Designing a nanobody against muconolactone delta-isomerase

The target is muconolactone delta-isomerase from Chitinophagaceae: MKKFQAVIHFTMDDSFMNLIPSHRTYINYLINKKIVDSYAVSMESRTVWITINAESKTEADKYLAKSPLYRYWSYHIEELVVYDGQLFRLPTVQYN

The starting nanobody, numbered sequentially rather than by an antibody scheme: EVQLVESGGGLVQAGGSLRLSCVASGINISNHLMAWYRQPPGNERDWVATISLSTLFYADSVKGRFTVSRDNAKNTLYLQMNSLEPEDTATYYCWDYRINIWGQGTLVTVSS

Backbone model:
């Protein structure tokens, strides 16, 4: 299992904005399956950074291609040889 | 538990105004990317407005009429709707991009 960094630039229109909630649901699915380690978005530069666990660049690319927002993206994928930092997730409600 | 609760909907005549509120509980939304969506009767859900830290985005159909804002002290998102048209009739939802949760919606009906 290898790690890949996707660096994504996107364009926006009303259709893009309508698809965002379904895209966010898809990203949550990938995070819950431990396929995606981190997901970050900047509206300042319209950039998305996604860290993906996959066997190859081709497999990582297939995960990205399934996003509802795929047609709005211009991106590249790089293999990471070092990935280090604190693991964290957004707060969620947990039932005991 | 984390919840978003919309309020302020109702019946209003064309040309009128309403202010919608979305109160968050269980999470602080002060730095979240938040949005308003609406679903007209029998139609797909449409994006209305988005607020990030200091930047506001609006759908073309509402620019100049609607204003999104946030009151951090009350942990509340607002949508000020002016010059309402019958085409604005919909259930309005707030959505938190970061945690991917929806409110239950508040109905706005604009009569001609």
């Amino acid at each position: 299992m290898k790690k890949f960094q996707a660096v994504i630039h996107f364009t926006m229109d009303d259709s893009f904005m309508n698809l965002i909630p379904s895209h966010r649901t898809y990203i949550n699915y990938l995070i819950n399956k431990k396929i995606v380690d981190s997901y970050a978005v900047s509206m300042e530069s319209r950039t998305v950074w996604i860290t993906i666990n996959a066997e190859s660049k081709t497999e990582a690319d297939k995960y990205l291609a399934k996003s509802p927002l795929y047609r709005y993206w211009s991106y590249h994928i790089e293999e990471l040889v070092v990935y280090d930092g604190q693991l964290f997730r957004l707060p969620t409600v947990q039932y005991n | 538990e984390v919840q978003l609760v919309e309020s302020g909907g109702g019946l209003v005549q064309a040309g009128g105004s309403l202010r919608l509120s979305c109160v968050a509980s269980g999470i602080n939304i002060s730095n979240h990317l938040m949005a308003w969506y609406r679903q007209p009767p029998g139609n797909e859900r449409d994006w209305v407005a988005t607020i990030s830290l200091s930047t506001l985005f609006y759908a073309d159909s509402v620019k100049g009429r609607f204003t999104v804002s946030r009151d951090n002290a009350k942990n509340t998102l607002y949508l000020q709707m002016n010059s309402l048209e019958p085409e604005d009739t919909a259930t309005y939802y707030c959505w938190d991009y970061r945690i991917n949760i929806w409110g239950q919606g508040t109905l706005v009906t604009v009569s001609s």

Every structure here is computed rather than measured, and every verdict on binding is a prediction drawn from the modelled interface.

1. The first candidate changes the binder's T to Y at position 50, in CDR2, and W to I at position 95, in CDR3. It underperforms the starting design in silico by a wide margin. Originally, W95 rests against target I20, P21 and R24, while T50 only grazes target M17. The candidate cannot be placed reliably on the target, so its contacts are unknown. Removing the broad indole ring or crowding position 50 could be responsible, and neither mutation is kept.

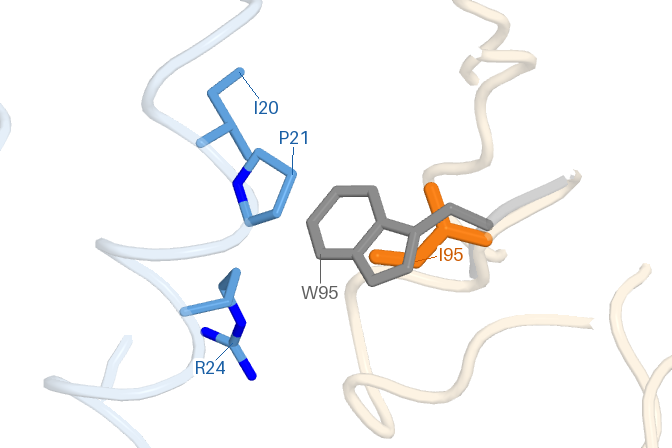
W to I at position 95, with the old side chain in gray, the new one in orange, and target I20, P21 and R24 in blue. Only one of the repeated predictions is pictured each time, with dashes for its possible hydrogen bonds; the discussion ignores those that don't recur across predictions.

2. Changing N to H at position 100, in CDR3, leaves predicted binding essentially level. The asparagine lies against target R24 and hydrogen-bonds to target T25. Histidine, which can also donate and accept hydrogen bonds, preserves both interactions and adds packing against target P21 and T25. The extra contact brings no clear benefit, so the starting design remains the best so far.

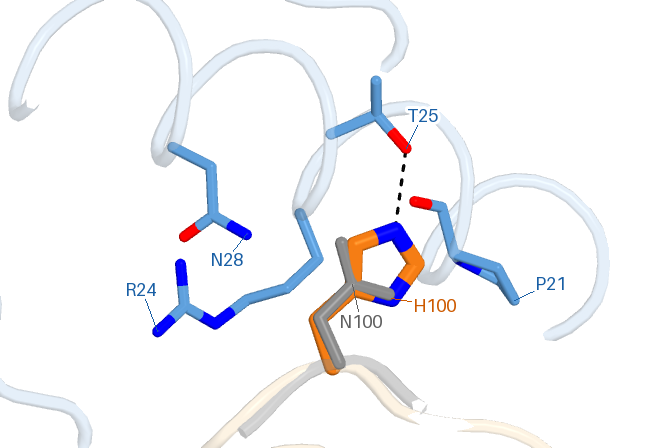
N to H at position 100, beside target P21, R24, T25 and N28.

3. With Y to H at position 97, in CDR3, the modelled interface deteriorates. The tyrosine touches target I20, R24 and Y39, hydrogen-bonds to Y39, and makes a backbone hydrogen bond to R24. Histidine retains only the interactions with R24. A smaller, more polar ring may be a poor match for this partly hydrophobic patch, although that need not mean the lost contacts are essential. The mutation is dropped.

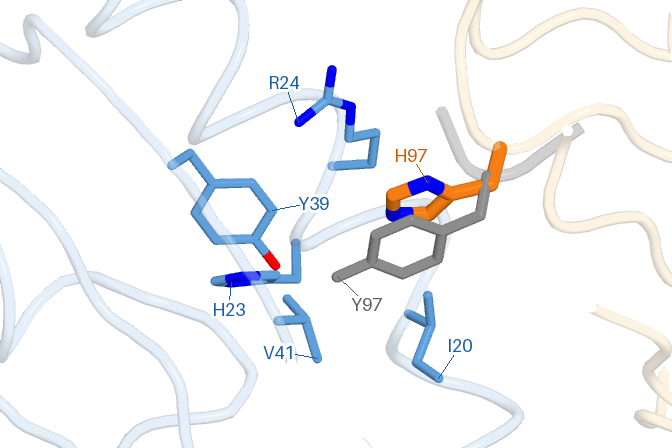
Y to H at position 97, among target I20, H23, R24, Y39 and V41.

4. This candidate combines W to F at position 95 with Y to F at position 97, and predicted binding is weaker. F95 holds none of tryptophan's contacts with target I20, P21 and R24. F97 keeps target I20 and the backbone bond to R24, but has no hydroxyl to offer target Y39. Both side chains are still aromatic, so reach or hydrogen bonding may be what is missing. The starting design stands.

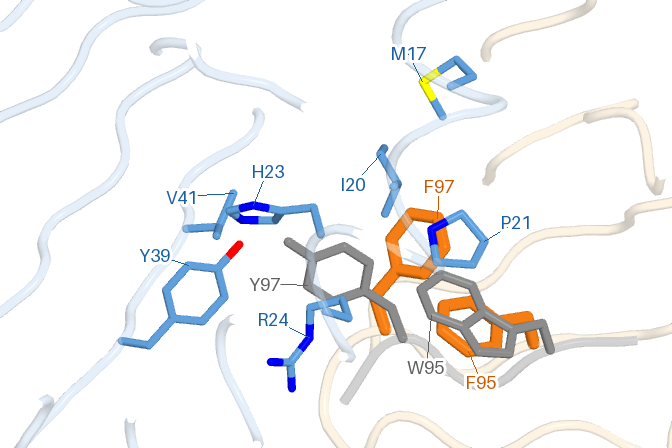
W to F at position 95 and Y to F at position 97, with target residues including I20, P21, R24 and Y39.

5. Pairing F to Y at position 57, in CDR2, with Y to L at position 97 outperforms the starting design in silico. Y57 lies against target M12 and M43 as phenylalanine did, and aromatic rings generally suit methionine's flexible, polarizable side chain. L97 keeps only the backbone bond to target R24. Elsewhere, binder L33 gains contact with target M43, while binder R98 and N100 lose their hydrogen bonds to target R24 and T25. These contacts do not readily explain the gain, and neither mutation can be credited alone. Both enter the best design so far.

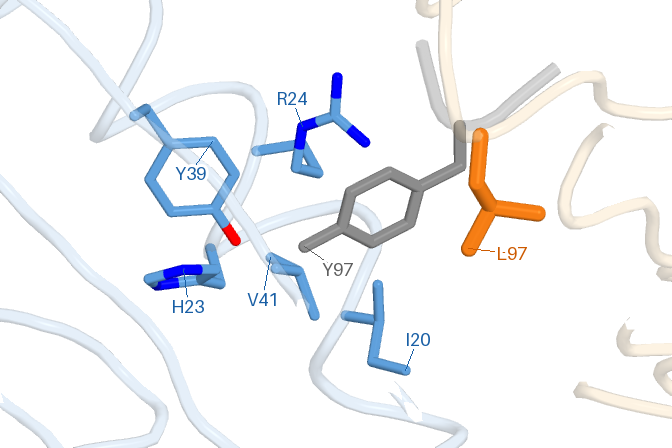
Y to L at position 97, near target I20, H23, R24, Y39 and V41.

6. For Y to W at position 57 together with N to W at position 100, the predicted effect is strongly negative. W57 still meets target M12 and M43, and W100 keeps target R24 while extending to N28. Since neither position loses a partner, the contacts offer no direct explanation. One or both indoles may be too bulky to fit comfortably, and the pair is discarded.

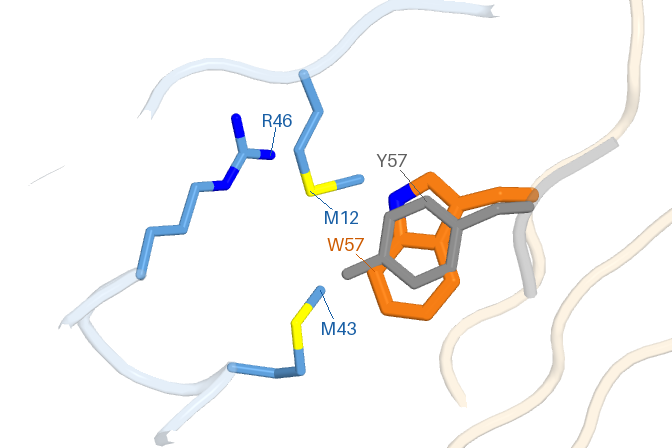
Y to W at position 57, beside target M12, M43 and R46.

7. Two CDR2 mutations, S to N at position 52 and Y to K at position 57, weaken predicted binding. Neither serine nor asparagine at 52 engages the target consistently. K57 gives up the ring's contacts with target M12 and M43 and brings a positive charge near target R46, while binder L33 also loses M43. Lost packing and charge repulsion make lysine the likelier cause. Neither mutation is retained.

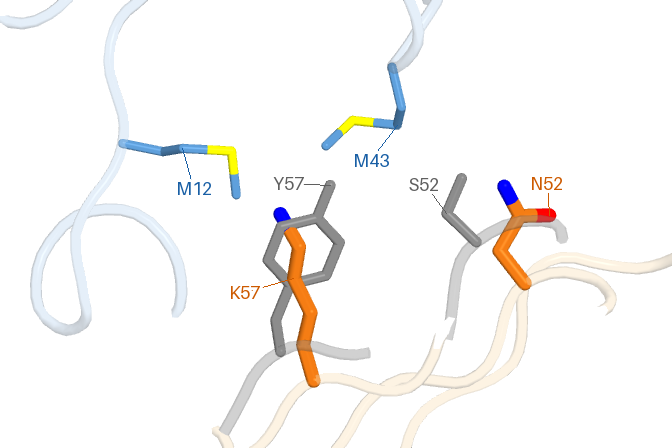
Y to K at position 57 and S to N at position 52, with target M12 and M43.

8. The candidate carries S to T at position 52 and W to S at position 95, and the modelled interface deteriorates sharply. Serine makes none of the tryptophan's contacts with the target helix at I20, P21 and R24. T52 picks up target M43 as binder L33 loses it. Binder L97 gains target I20 and binder R98 regains its backbone bond to R24, but these do not compensate. The missing indole is the most plausible cause, and the candidate is set aside.

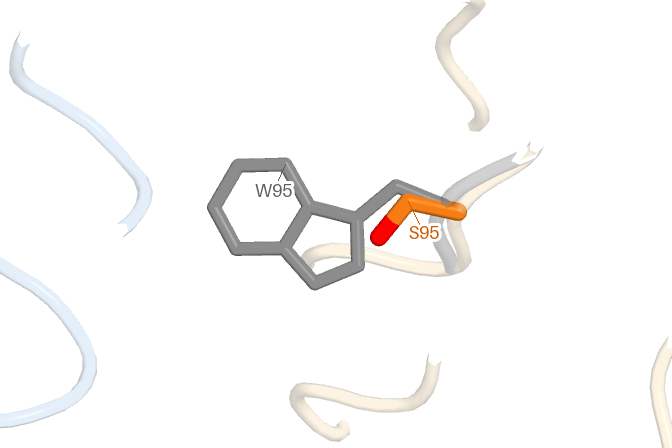
W to S at position 95, with the earlier binder superimposed on the new pose.

9. Combining Y to W at position 57 with L to F at position 97 gives a candidate that underperforms in silico. W57 keeps target M12 and M43, and F97 adds packing against target I20, R24, Y39 and V41. Binder R98 recovers its backbone bond to R24, though binder L33 slips off M43. Filling the patch around position 97 is evidently not enough here. Tryptophan at 57, shared with candidate 6, is a suspect but is not isolated. Y57 and L97 stay.

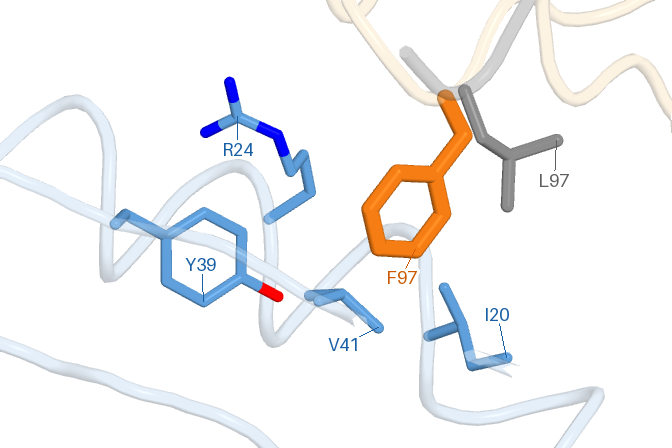
L to F at position 97, among target I20, R24, Y39 and V41.

10. The predicted effect of S to T at position 52 plus Y to L at position 58, both in CDR2, is about neutral. Threonine, with its extra methyl group, reaches target M43. Y58 only brushes target D14, and L58 has no lasting contact. Both changes may be minor, or they may offset each other. The best design so far is unchanged.

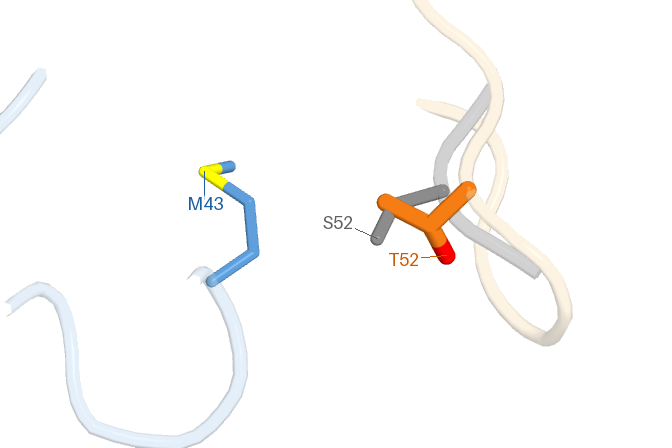
S to T at position 52, next to target M43.

11. When S to T at position 52 accompanies N to F at position 100, predicted binding is weaker. This time T52 finds no stable partner, and binder L33 loses target M43. F100 keeps target R24 and extends to N28, as tryptophan did. Because T52 appears tolerated in candidate 10, the large hydrophobic ring at 100 seems the more probable liability. Both mutations are left behind.

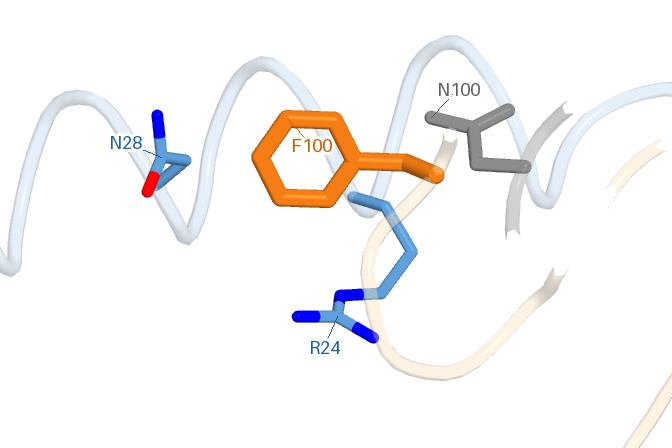
N to F at position 100, beside target R24 and N28.

12. Mutating L to Q at position 33, in CDR1, and R to S at position 98, in CDR3, has a negative predicted effect. Leucine sits against target M43, whereas the polar glutamine scarcely reaches it. Position 98 only skims target R24 before and after. The visible loss is a hydrophobic contact, though an effect of serine on the CDR3 loop cannot be excluded. The candidate is not carried forward.

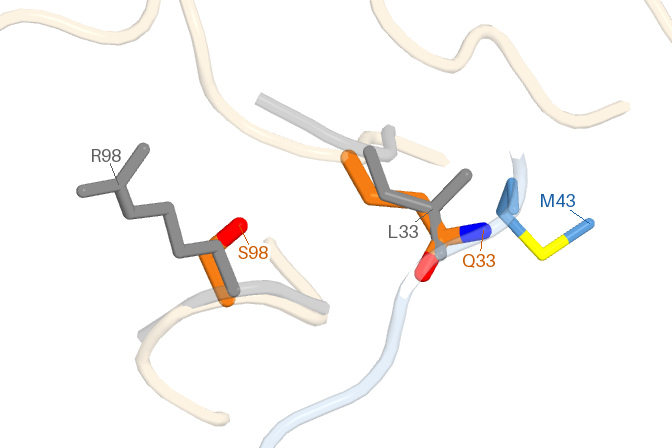
L to Q at position 33 and R to S at position 98, with target M43.

13. With L to I at position 33 and R to E at position 98, the design underperforms in silico. Isoleucine is hydrophobic like leucine but branches closer to the backbone, and it loses target M43, suggesting that shape matters here. Glutamate might be expected to pair with target R24, yet it remains as peripheral as the arginine it replaces. Binder N100 also loses its contact with R24. Neither mutation is adopted.

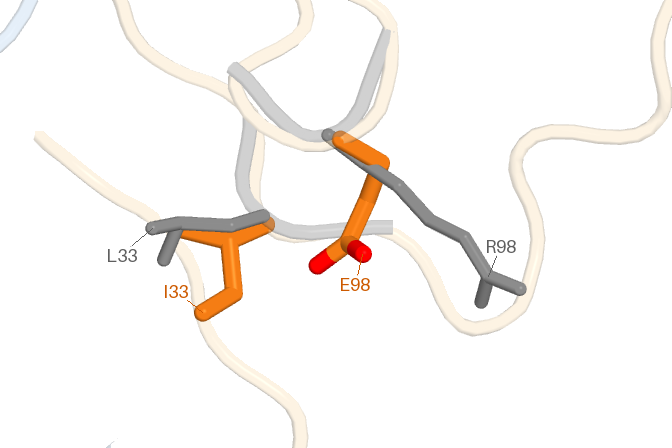
R to E at position 98 and L to I at position 33, with the earlier binder overlaid on the new pose.

14. A single mutation, S to Y at position 52, improves the modelled interface. Where serine has no consistent contact, tyrosine reaches target M43, joining binder L33 and Y57 around that methionine. CDR3 responds too: L97 now rests against target R24, R98 regains its backbone bond to R24, and N100 again hydrogen-bonds to target T25. The gain belongs to this mutation, plausibly through fuller burial of M43 and a small adjustment of the pose. This becomes the best design so far.

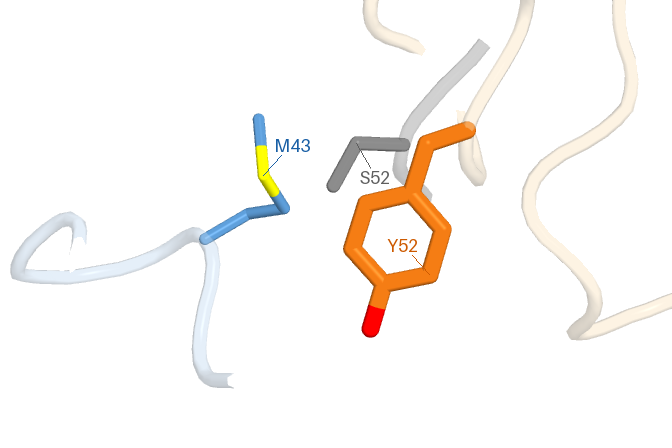
S to Y at position 52, next to target M43.

15. After Y to P at position 52 and N to R at position 100, predicted binding is far weaker. Proline loses target M43 and may distort CDR2. R100 trades the hydrogen bond to target T25 for contact with N28, while staying against the positively charged R24. The losses spread: binder L33 leaves target M43, binder T50 leaves target M17, and binder L97 loses its backbone bond to R24. Either mutation could contribute, and both are rejected.

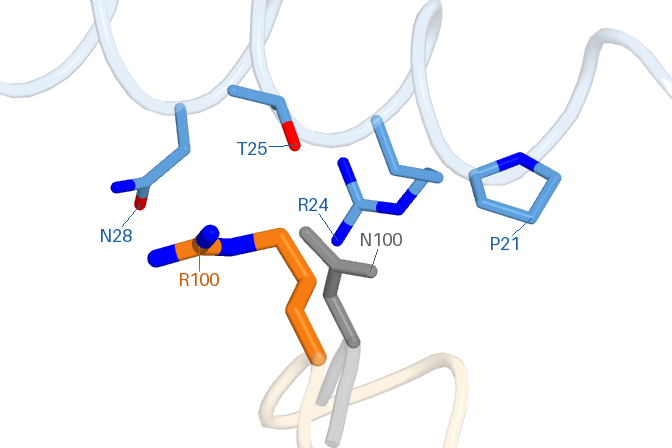
N to R at position 100, near target P21, R24, T25 and N28.

16. The candidate with L to A at position 97 and R to P at position 98 outperforms the best design so far in silico. A97 keeps the backbone bond to target R24 but no longer packs against it, and P98 lacks the backbone bond that arginine made to R24. Binder T50 loses target M17, W95 loses target P21, and N100 loses its hydrogen bond to target T25. The contacts therefore do not explain the result. Proline may stiffen CDR3 in a useful shape, or alanine may relieve crowding, but neither idea is tested separately. Both mutations are carried forward.

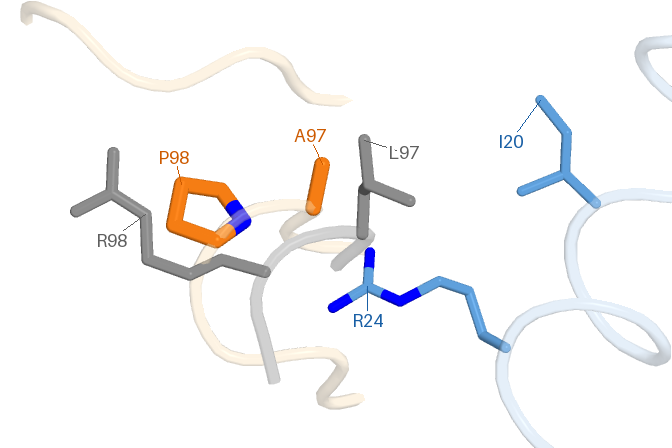
L to A at position 97 and R to P at position 98, beside target I20 and R24.

17. Changing P to I at position 98 and I to V at position 99, both in CDR3, has a negative predicted effect. Either residue at 98 just grazes target R24, and neither residue at 99 engages the target steadily. With the contacts unchanged, an effect on loop shape or flexibility is a reasonable guess. P98 and I99 are kept.

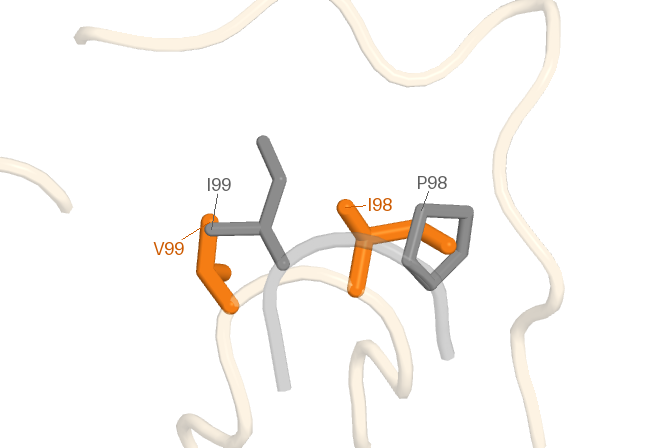
P to I at position 98 and I to V at position 99 of the binder.

The best design overall is candidate 16, whose predicted binding is far stronger than that of the start. It carries S to Y at position 52, F to Y at position 57, Y to A at position 97 and R to P at position 98, and its interface is modelled with confidence.

Its sequence is: EVQLVESGGGLVQAGGSLRLSCVASGINISNHLMAWYRQPPGNERDWVATIYLSTLYYADSVKGRFTVSRDNAKNTLYLQMNSLEPEDTATYYCWDAPINIWGQGTLVTVSS

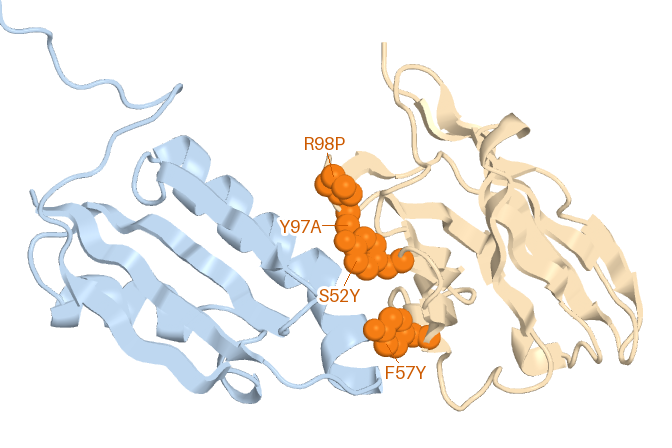
The final complex, with the target in pale blue, the binder in pale orange, and side chains that differ from the start as orange spheres.

Against this target, the predictions favor a binder that covers two largely hydrophobic areas. At the first, binder L33, Y52 and Y57 gather around target M43, and Y57 also covers target M12. Tyrosine at 52 has the cleanest support, as the only gain from a lone mutation. At the second, a helical surface, binder W95 lies against target I20 and R24, with binder N100 beside R24. Position 97 needs no large side chain to make its backbone bond to R24, and alanine there is favored together with proline at 98.

The binder's framework adds contacts whose importance is untested. Y37 and W102 touch target P21, Y37 hydrogen-bonds to the backbone of target M17, and W47 covers target D14, M17 and N18. D60 makes a backbone bond to target D14 despite their like charges.

The predictions argue against histidine at 97. With less certainty, because these mutations come in pairs, they also disfavor shrinking W95, replacing L33, placing lysine or tryptophan at 57, and putting tryptophan, phenylalanine or arginine at 100, where a modest polar side chain fares better. Extra contacts alone do not reliably strengthen predicted binding.